Client: The target is a DUF2487 family protein from Ignavibacteriota, and the sequence may be one domain of it.
Target sequence: MFEYPQTPLWKKLGIKEESVLMLVNPPENFIIDLGELPVGVSIQDNNAEFYDIAILFVENLDQLYEQFPSLTALIKPKNRLWVAWYKQSANIPTDVKFEKVQPLGLAEGLTDNKICALNNIWTALQFVIPVAKRKNYR
Starting nanobody: DVQLQESGGGLVQAGGSLRLSCAASGSIDSFIAIGWWRQAPGKEREFVARILLRDNIKLADSVKGRFTISIDSAENTLALQMNRLKPEDTAVYYCFALLDKLYWGQGTQVTVSS

Folding the sequences together gives this model.
């Protein structure tokens, strides 16, 4: 816990000016945890048909399996899709863990990019489309 | 451990069809996901198609309308029907399955000539 992030949470999440941020099942205080967002950021729920960054909060595997595919269906090459679950240190019962989340993202055709603690309760794994790597390869 | 064995690869002319099969040692009905990735020479692996929870199908945009993915529960096999094949479909095709972890087959070569 000594490695306090120097970078604001919104920046670690990849949020930029004018980003469309989709939050699915966010905890009550999450917007407070984000702090002051860059100019022009809009926050949407899962009724939107587009996101630059999405964060899906899941309390159990049933929610993950039910909701993750609808977000992966919307993902575009520069988008970032986070899946958030309870940290083990939060002592909240859950069947969601990295070993369930990471392979599911691969099975959806995505690749995991980085992991980030959101706060003392939640951790998240970022998924992206591998097309960015293919584009650079050309 | 789940073992996956692909078959049905080969050489075909552009516009032709192939049907790939993947036999699994474990019950396919118990898998969270099962599907196909491919890798062309000098390129990274590319998602092709998967079935999630036995009935939720996702296809890569590059193969929609040309490829069909299905499970044969009686034979415990996954199939990929590939129609209107193009030279850019040339790759080693890998079957994968998600259960407790992600399992991969050894791959089968598909070559589409002009």
């Amino acid at each position: 816990m000594f490695e306090y992030p120097q970078t604001p949470l919104w920046k670690k999440l990849g949020i930029k000016e004018e980003s469309v941020l989709m939050l699915v099942n966010p905890p009550e205080n999450f917007i407070i945890d984000l702090g002051e967002l860059p100019v022009g950021v809009s926050i949407q729920d899962n009724n939107a048909e587009f996101y630059d960054i999405a964060i899906l909060f899941v309390e159990n595997l049933d929610q993950l399996y039910e909701q993750f595919p609808s977000l992966t269906a919307l993902i575009k090459p520069k988008n970032r899709l986070w899946v958030a679950w309870y940290k083990q240190s939060a002592n909240i019962p859950t069947d969601v863990k990295f070993e369930k989340v990471q392979p599911l993202g691969l099975a959806e055709g995505l690749t995991d990019n980085k992991i980030c603690a959101l706060n003392n309760i939640w951790t998240a794994l970022q998924f992206v489309i591998p097309v960015a790597k293919r584009k650079n390869y050309r | 451990d789940v073992q996956l064995q692909e078959s049905g690869g080969g050489l075909v002319q552009a516009g032709g069809s192939l049907r790939l099969s993947c036999a699994a040692s474990g019950s396919i009905d118990s898998f969270i996901a099962i599907g196909w990735w491919r890798q062309a020479p000098g390129k990274e692996r590319e998602f092709v198609a998967r079935i999630l929870l036995r009935d939720n199908i996702k296809l890569a945009d590059s193969v929609k309308g040309r490829f069909t993915i299905s499970i044969d529960s009686a034979e415990n096999t996954l199939a990929l029907q590939m129609n209107r094949l193009k030279p850019e479909d040339t790759a080693v095709y890998y079957c994968f399955a998600l259960l407790d972890k992600l399992y991969w087959g050894q791959g089968t070569q598909v070559t589409v000539s002009s």
Structures and effects on binding alike are computed here, the latter from an interface score, and nothing is measured. Numbering runs straight along each chain. The first candidate puts proline in place of Ile32, in CDR1, and serine in place of Phe96, in CDR3. How does it fare?

Consultant: Predicted binding is far weaker, so the starting design stays the best so far. In that design, Ile32 rests against the target's Tyr65 and Phe96 against its Ala107. The model cannot place the candidate reliably, so its new contacts can't be read. Serine is small and polar, which probably suits the apolar spot at Ala107 poorly, but the two substitutions are not separated.

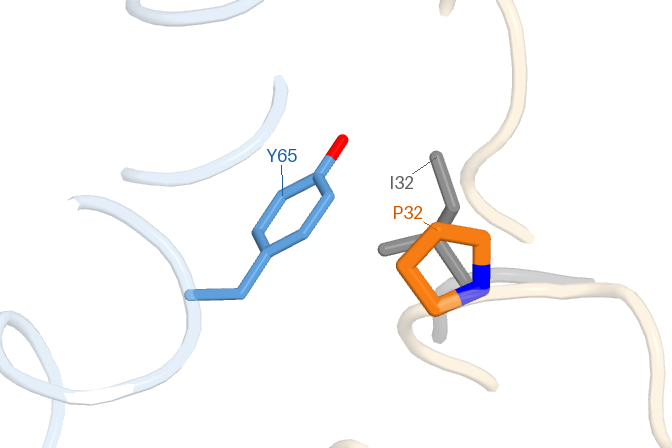
Proline in place of the binder's Ile32, with the target's Tyr65 in blue, the old side chain in gray and the new one in orange. Each close-up shows one of several predicted models, with close polar atoms joined by dashes; the description keeps to bonds found in a majority of the models.

Client: Next, a single substitution in CDR2: arginine in place of Leu53. What does it do?

Consultant: It is predicted to boost binding, and it is carried forward. Leu53 only grazes the target's Tyr65. Arg53 lies against that ring and also forms a salt bridge with the target's Asp62. A positive charge beside an acidic residue is a likely reason for the gain, and as the only change, this substitution earns the credit.

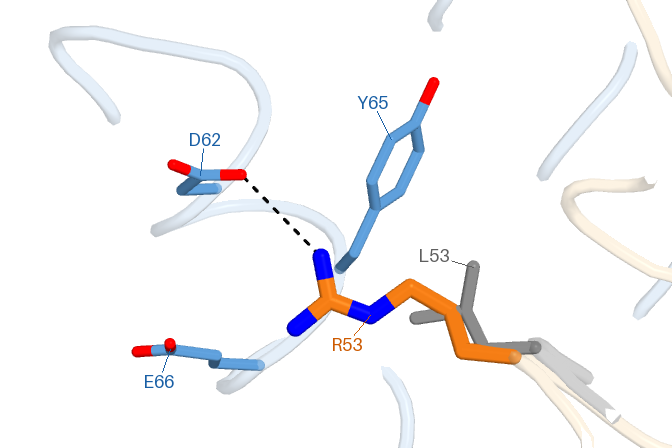
Arginine in place of the binder's Leu53, with the target's Asp62, Tyr65 and Glu66.

Client: Now methionine in place of Ile32, together with lysine in place of the new Arg53. Does the charge at position 53 suffice?

Consultant: The pair is far inferior by the score, and the best design so far keeps Ile32 and Arg53. Met32 still touches Tyr65, and so does Lys53, but the salt bridge to Asp62 is gone. Away from the substitutions, the binder's framework residue Glu44 loses its contact with the target's Ala132. Keeping a positive charge at 53 evidently doesn't rescue this pair, though the share of each substitution is unknown.

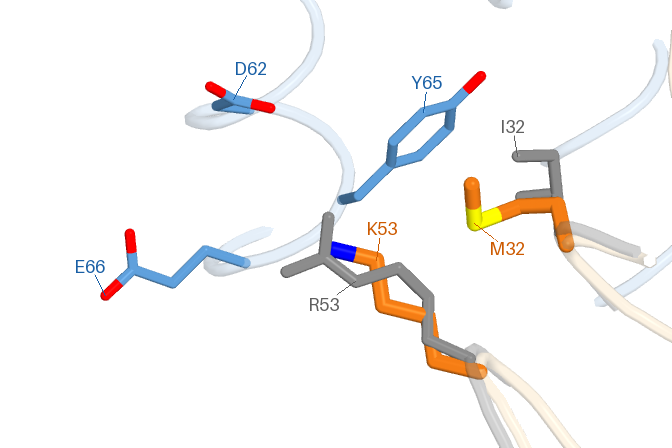
Lysine in place of the binder's Arg53 and methionine in place of Ile32, with the target's Asp62, Tyr65 and Glu66.

Client: What about two conservative swaps: valine in place of Ile32 and glutamate in place of Asp100, in CDR3?

Consultant: Predicted binding is essentially unchanged, and neither substitution is carried forward. Val32 keeps the contact with Tyr65. At position 100, aspartate and glutamate alike make only slight contact with the target's Glu99 and Lys100. Both swaps preserve the character of the side chain, apolar in one case and acidic in the other, which fits the flat result.

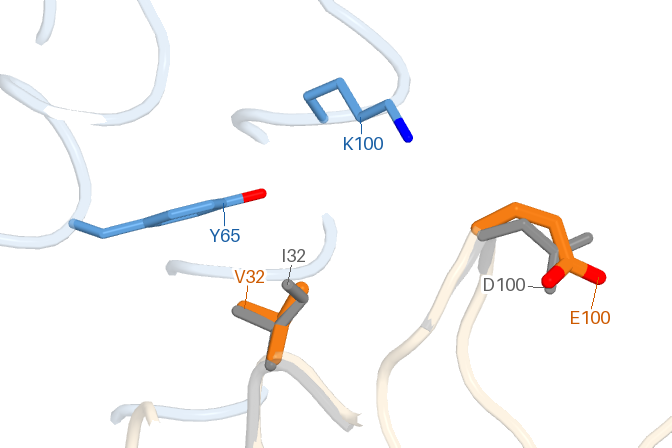
Valine in place of the binder's Ile32 and glutamate in place of Asp100, with the target's Tyr65 and Lys100.

Client: The next candidate has methionine in place of Arg50 and leucine in place of Lys58, both in CDR2. What happens?

Consultant: Predicted binding is far weaker, and the best design so far stands. Arg50 forms a salt bridge with the target's Glu108, while the Lys58 side chain hydrogen-bonds to the backbone of that same residue. With both replaced, the model gives no trustworthy placement. The likely trouble is that two positive charges near an acidic residue give way to uncharged side chains, though the pair can't be split.

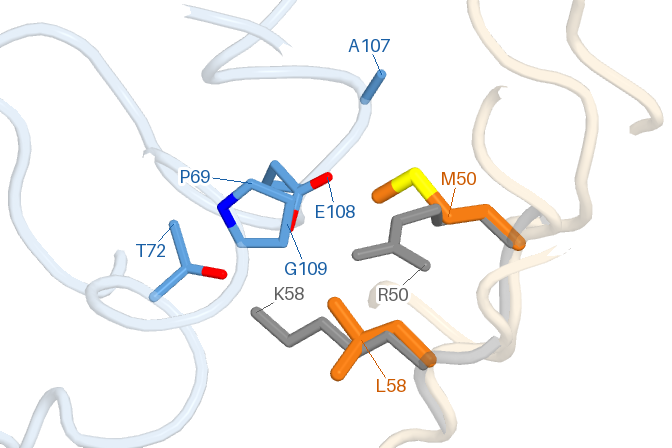
Methionine in place of the binder's Arg50 and leucine in place of Lys58, laid onto the earlier design's pose, with the target's Pro69, Thr72, Ala107, Glu108 and Gly109.

Client: And three at once: asparagine in place of Arg53, glutamate in place of Lys58 and asparagine in place of Asp100?

Consultant: This triple is predicted to diminish binding by a large margin, and none of it is kept. It gives up Arg53's salt bridge with Asp62 and contact with Tyr65, Lys58's hydrogen bond to the backbone of Glu108, and Asp100's slight touch on Glu99 and Lys100. The complex can't be modelled with confidence, so nothing is known of what replaces them. Glutamate at 58 would put a negative charge near the target's own Glu108, a plausible source of repulsion, but the blame can't be divided.

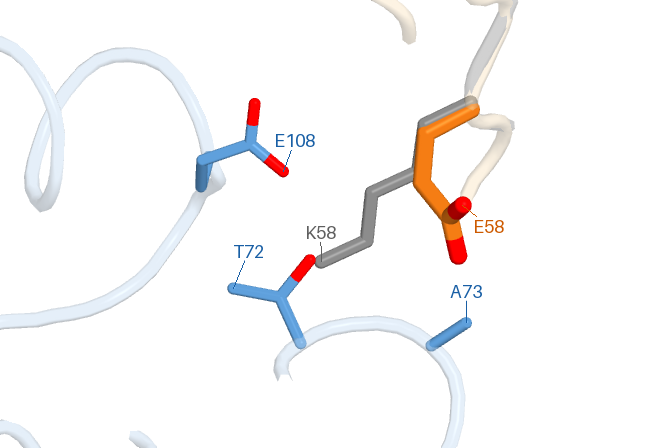
Glutamate in place of the binder's Lys58, laid onto the earlier design's pose, with the target's Thr72, Ala73 and Glu108.

Client: Suppose position 58 keeps its positive charge, with arginine in place of Lys58 as the only change?

Consultant: Predicted binding is reduced, so Lys58 stays. The arginine side chain hydrogen-bonds to the backbone of the target's Thr72 instead of that of Glu108, and Glu44 loses its contact with Ala132. Both side chains are positive, so charge alone doesn't settle this position. The larger arginine seems to find a different and less favorable partner.

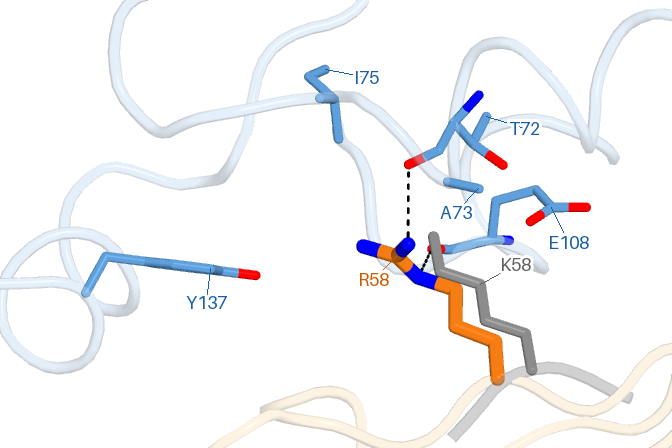
Arginine in place of the binder's Lys58, with the target's Thr72, Ala73, Ile75, Glu108 and Tyr137.

Client: Then glycine in place of Asp100, alone?

Consultant: The candidate is inferior by the score, and Asp100 remains. The contacts explain little: glycine grazes Glu99 and Lys100 much as aspartate does, and the one recorded loss is Glu44's contact with Ala132, elsewhere. Losing a negative charge near the target's Lys100 may matter, which would fit glutamate being tolerated here, but that is only an inference.

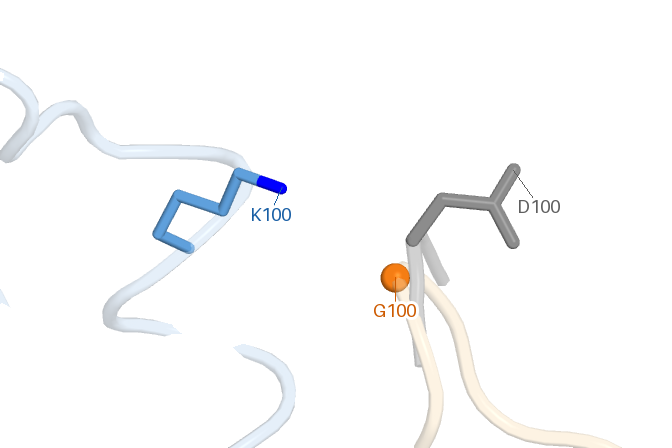
Glycine in place of the binder's Asp100, with the target's Lys100.

Client: Another triple: methionine in place of Phe31 in CDR1, with tryptophan in place of Leu52 and threonine in place of Asp55, both in CDR2. Better or worse?

Consultant: Predicted binding is stronger, and all three substitutions join the best design so far. Leu52 touches only the target's Pro69. Trp52 lies against Tyr65, Phe68, Pro69 and Glu108, and its side chain hydrogen-bonds to the backbone of Tyr65. Positions 31 and 55 have no steady target contact before or after.

The binder's framework also shifts: Trp37 gains a hydrogen bond to the backbone of Leu106 and packs against that residue, as does Arg45. In exchange, Glu44 loses Ala132, Leu98 loses Leu104 and Arg53 loses its salt bridge with Asp62. Tryptophan's broad aromatic surface is the likeliest contributor, but no variant isolates it.

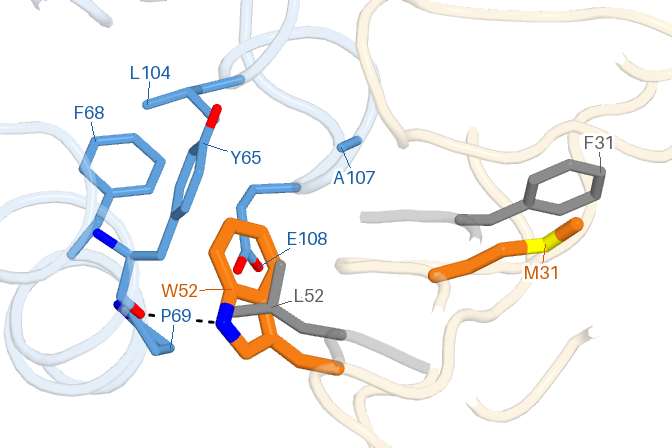
Tryptophan in place of the binder's Leu52 and methionine in place of Phe31, with the target's Tyr65, Phe68, Pro69, Leu104, Ala107 and Glu108.

Client: On that new background, methionine replaces Phe96 and tyrosine replaces Leu98, both in CDR3. What is the effect?

Consultant: Predicted binding is weaker, and both originals stay. Yet the local picture looks richer. Met96 keeps Ala107, while Tyr98 keeps Pro103, adds Tyr65 and Leu104, and hydrogen-bonds through its side chain to the backbone of Lys100. The losses lie elsewhere: Trp37's hydrogen bond to Leu106, Arg45's contact with Leu106 and a salt bridge between Lys58 and Glu108. Perhaps the bulkier, more polar tyrosine disturbs these neighbors, so that its new contacts don't pay for themselves.

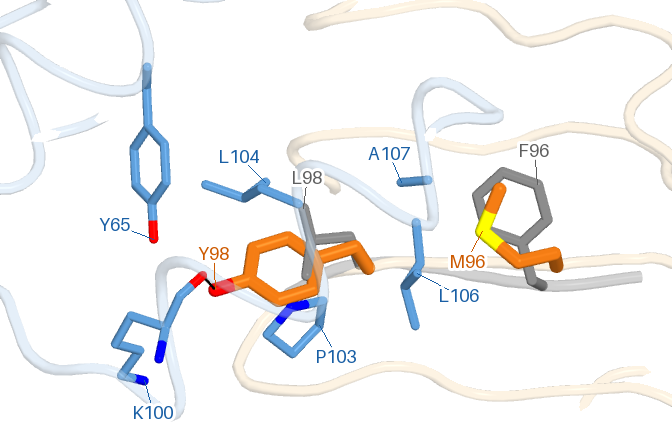
Tyrosine in place of the binder's Leu98 and methionine in place of Phe96, with the target's Tyr65, Lys100, Pro103, Leu104, Leu106 and Ala107.

Client: How about aspartate in place of Trp52 and isoleucine in place of Arg53?

Consultant: The pair is far inferior by the score, and neither is adopted. Trp52 has its wide set of contacts to lose, whereas Arg53 by now only brushes Tyr65 and Glu66. The model offers no dependable pose for the candidate. Aspartate is small and charged, so it can't replace an aromatic surface, which is probably part of the problem.

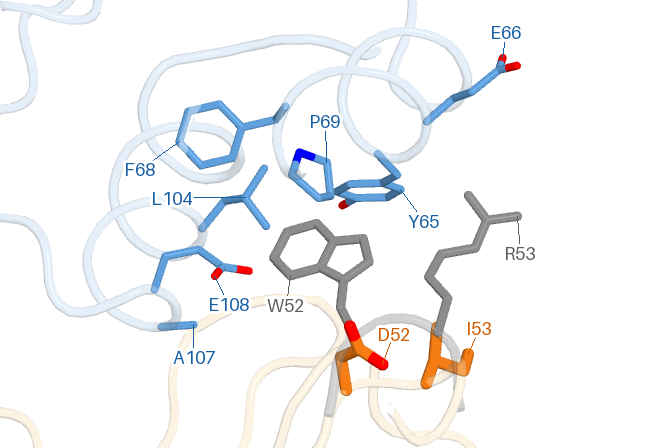
Aspartate in place of the binder's Trp52 and isoleucine in place of Arg53, with the target's Tyr65, Glu66, Phe68, Pro69, Leu104, Ala107 and Glu108.

Client: Now a single change at position 50: serine in place of Arg50?

Consultant: It is predicted to diminish binding greatly, so Arg50 is retained. Ser50 does find partners, with side-chain hydrogen bonds to Glu108 and to the backbone of Ala107, but the salt bridge with Glu108 disappears. Lys58 loses its own salt bridge to Glu108 too, keeping mere contact, while Trp52 picks up Ala107. Neutral serine apparently can't stand in for a positive charge facing an acid.

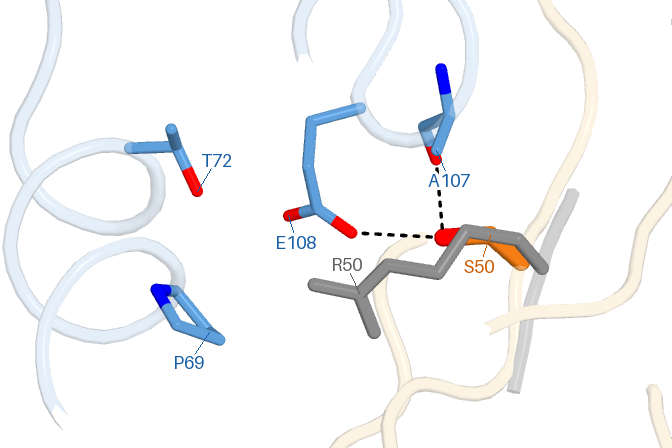
Serine in place of the binder's Arg50, with the target's Pro69, Thr72, Ala107 and Glu108.

Client: Valine returns in place of Ile32, this time with glycine in place of Asn56 in CDR2. Is that harmless?

Consultant: No, predicted binding is far weaker, and the best design so far is untouched. Val32 still meets Tyr65. Asn56 makes only marginal contact with Pro69, and Gly56 makes none that lasts, while Arg45 drops its contact with Leu106. These small differences don't account for so large a fall. Valine's neutral showing alongside Glu100 casts suspicion on glycine, but that test used an earlier background.

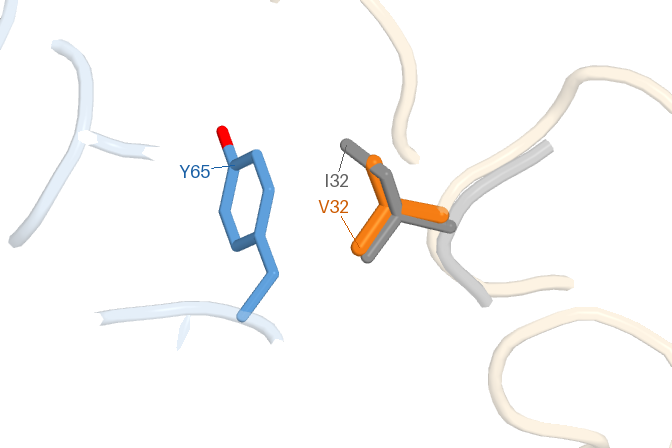
Valine in place of the binder's Ile32, with the target's Tyr65.

Client: Next come glycine in place of Arg54, in CDR2, and phenylalanine in place of Leu102, in CDR3. What is predicted?

Consultant: Predicted binding is improved, and both are carried forward. Leu102 touches only Leu106, whereas Phe102 reaches Pro103, Leu106 and Ala107. Position 54 has no steady target contact with either residue, and Arg45 loses Leu106. A larger aromatic side chain on an apolar patch is a reasonable explanation, though the glycine's share is untested.

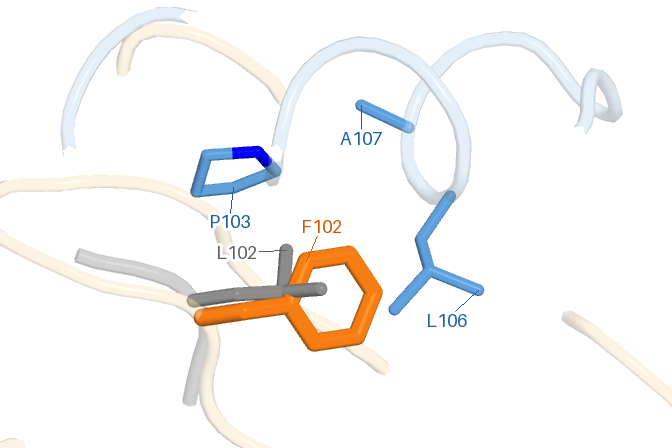
Phenylalanine in place of the binder's Leu102, with the target's Pro103, Leu106 and Ala107.

Client: Could a smaller aromatic serve at 52? This candidate has phenylalanine in place of Trp52 and restores leucine in place of Phe102.

Consultant: Predicted binding is reduced, so Trp52 and Phe102 both stay. Phe52 keeps Tyr65 and Pro69 and gains Leu104, but it loses Phe68, Glu108 and the hydrogen bond to the backbone of Tyr65. Leu102 falls back to Leu106 alone. Trp37 loses its contact with Leu106 and its hydrogen bond there, Lys58 loses its salt bridge with Glu108, and Leu98 gains Leu104. Less aromatic surface at both sites fits the decline, without saying which matters more.

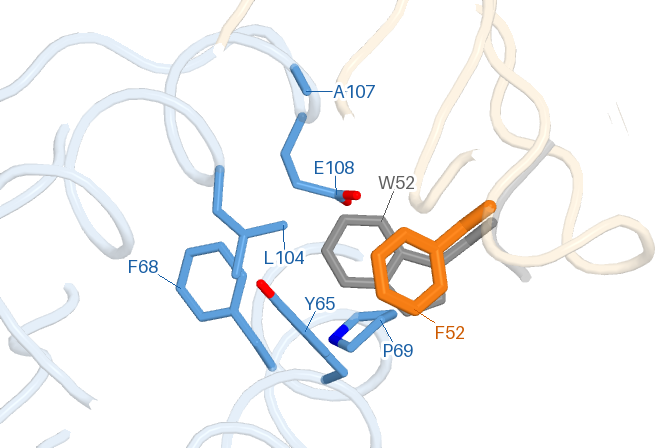
Phenylalanine in place of the binder's Trp52, with the target's Tyr65, Phe68, Pro69, Leu104, Ala107 and Glu108.

Client: And phenylalanine in place of Trp52 again, now with leucine in place of Arg53?

Consultant: This one is far inferior by the score, and it isn't adopted. Phe52 shows the same narrower contacts as before, and Leu53 barely reaches Tyr65, which Arg53 covers properly. Trp37's hydrogen bond to Leu106 and the salt bridge from Lys58 to Glu108 are lost again, while Leu98 again gains Leu104. Losing arginine's long, charged side chain may deepen the fall, but the pair is tested only together.

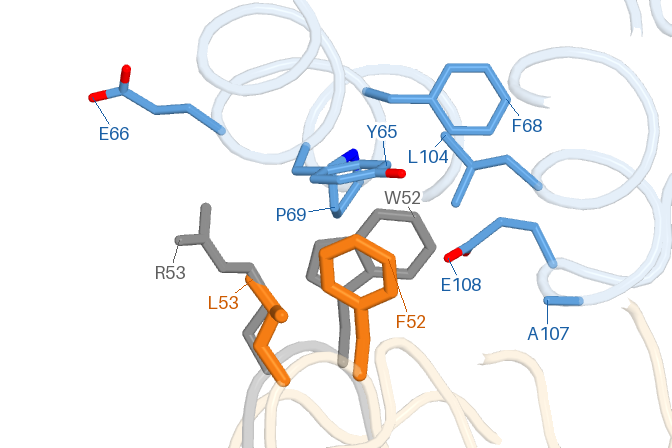
Phenylalanine in place of the binder's Trp52 and leucine in place of Arg53, with the target's Tyr65, Glu66, Phe68, Pro69, Leu104, Ala107 and Glu108.

Client: Which design stands as the overall best?

Consultant: It is the one completed by Gly54 and Phe102, which also carries Met31, Trp52, Arg53 and Thr55. Its predicted binding is far stronger than the starting design's.
Final nanobody: DVQLQESGGGLVQAGGSLRLSCAASGSIDSMIAIGWWRQAPGKEREFVARIWRGTNIKLADSVKGRFTISIDSAENTLALQMNRLKPEDTAVYYCFALLDKFYWGQGTQVTVSS

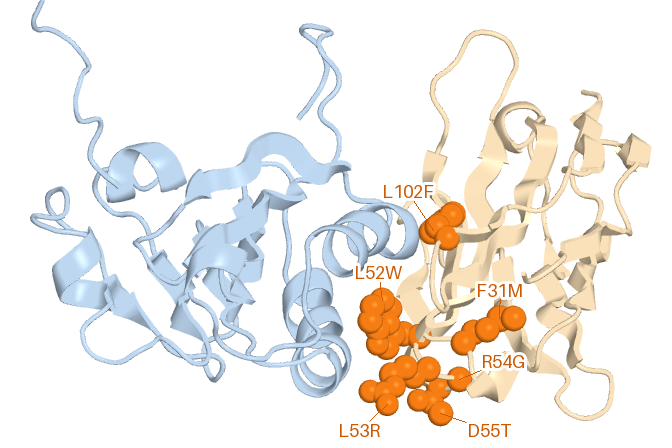
The whole final complex, with the target in pale blue, the binder in pale orange and the side chains that differ from the start as orange spheres.

Client: What, then, does this target want from a binder?

Consultant: The predictions favor positive charge around the target's Glu108 and apolar or aromatic surface around it. Arg50 is the clearest case, since serine alone costs a great deal. Lys58 is best left as lysine: even arginine lowers the score, and leucine or glutamate appears only in combinations that fare far worse.

At position 52, a broad aromatic looks best. Tryptophan arrives with a gain, and phenylalanine or aspartate comes with losses, though always alongside other changes. Arginine at 53 is a gain on its own. Its contact with Tyr65 outlasts its salt bridge with Asp62, so that bridge may not be essential.

In CDR3, Phe102 is favored over leucine for the patch of Pro103, Leu106 and Ala107, again with partners involved. Phe96 and Leu98 also serve apolar spots, at Ala107 and Pro103, and the variants tried there do worse. An acid at 100 looks preferable to glycine, for reasons the contacts leave open. At 32, isoleucine or valine can meet Tyr65, while proline and methionine appear only in losing pairs.

The things to avoid are removing positive charge opposite Glu108, shrinking the aromatic surface at 52 and 102, and trusting a new contact by itself. Tyr98 shows that local gains can accompany losses elsewhere. Glycine at 56 also merits caution, though its effect is not isolated.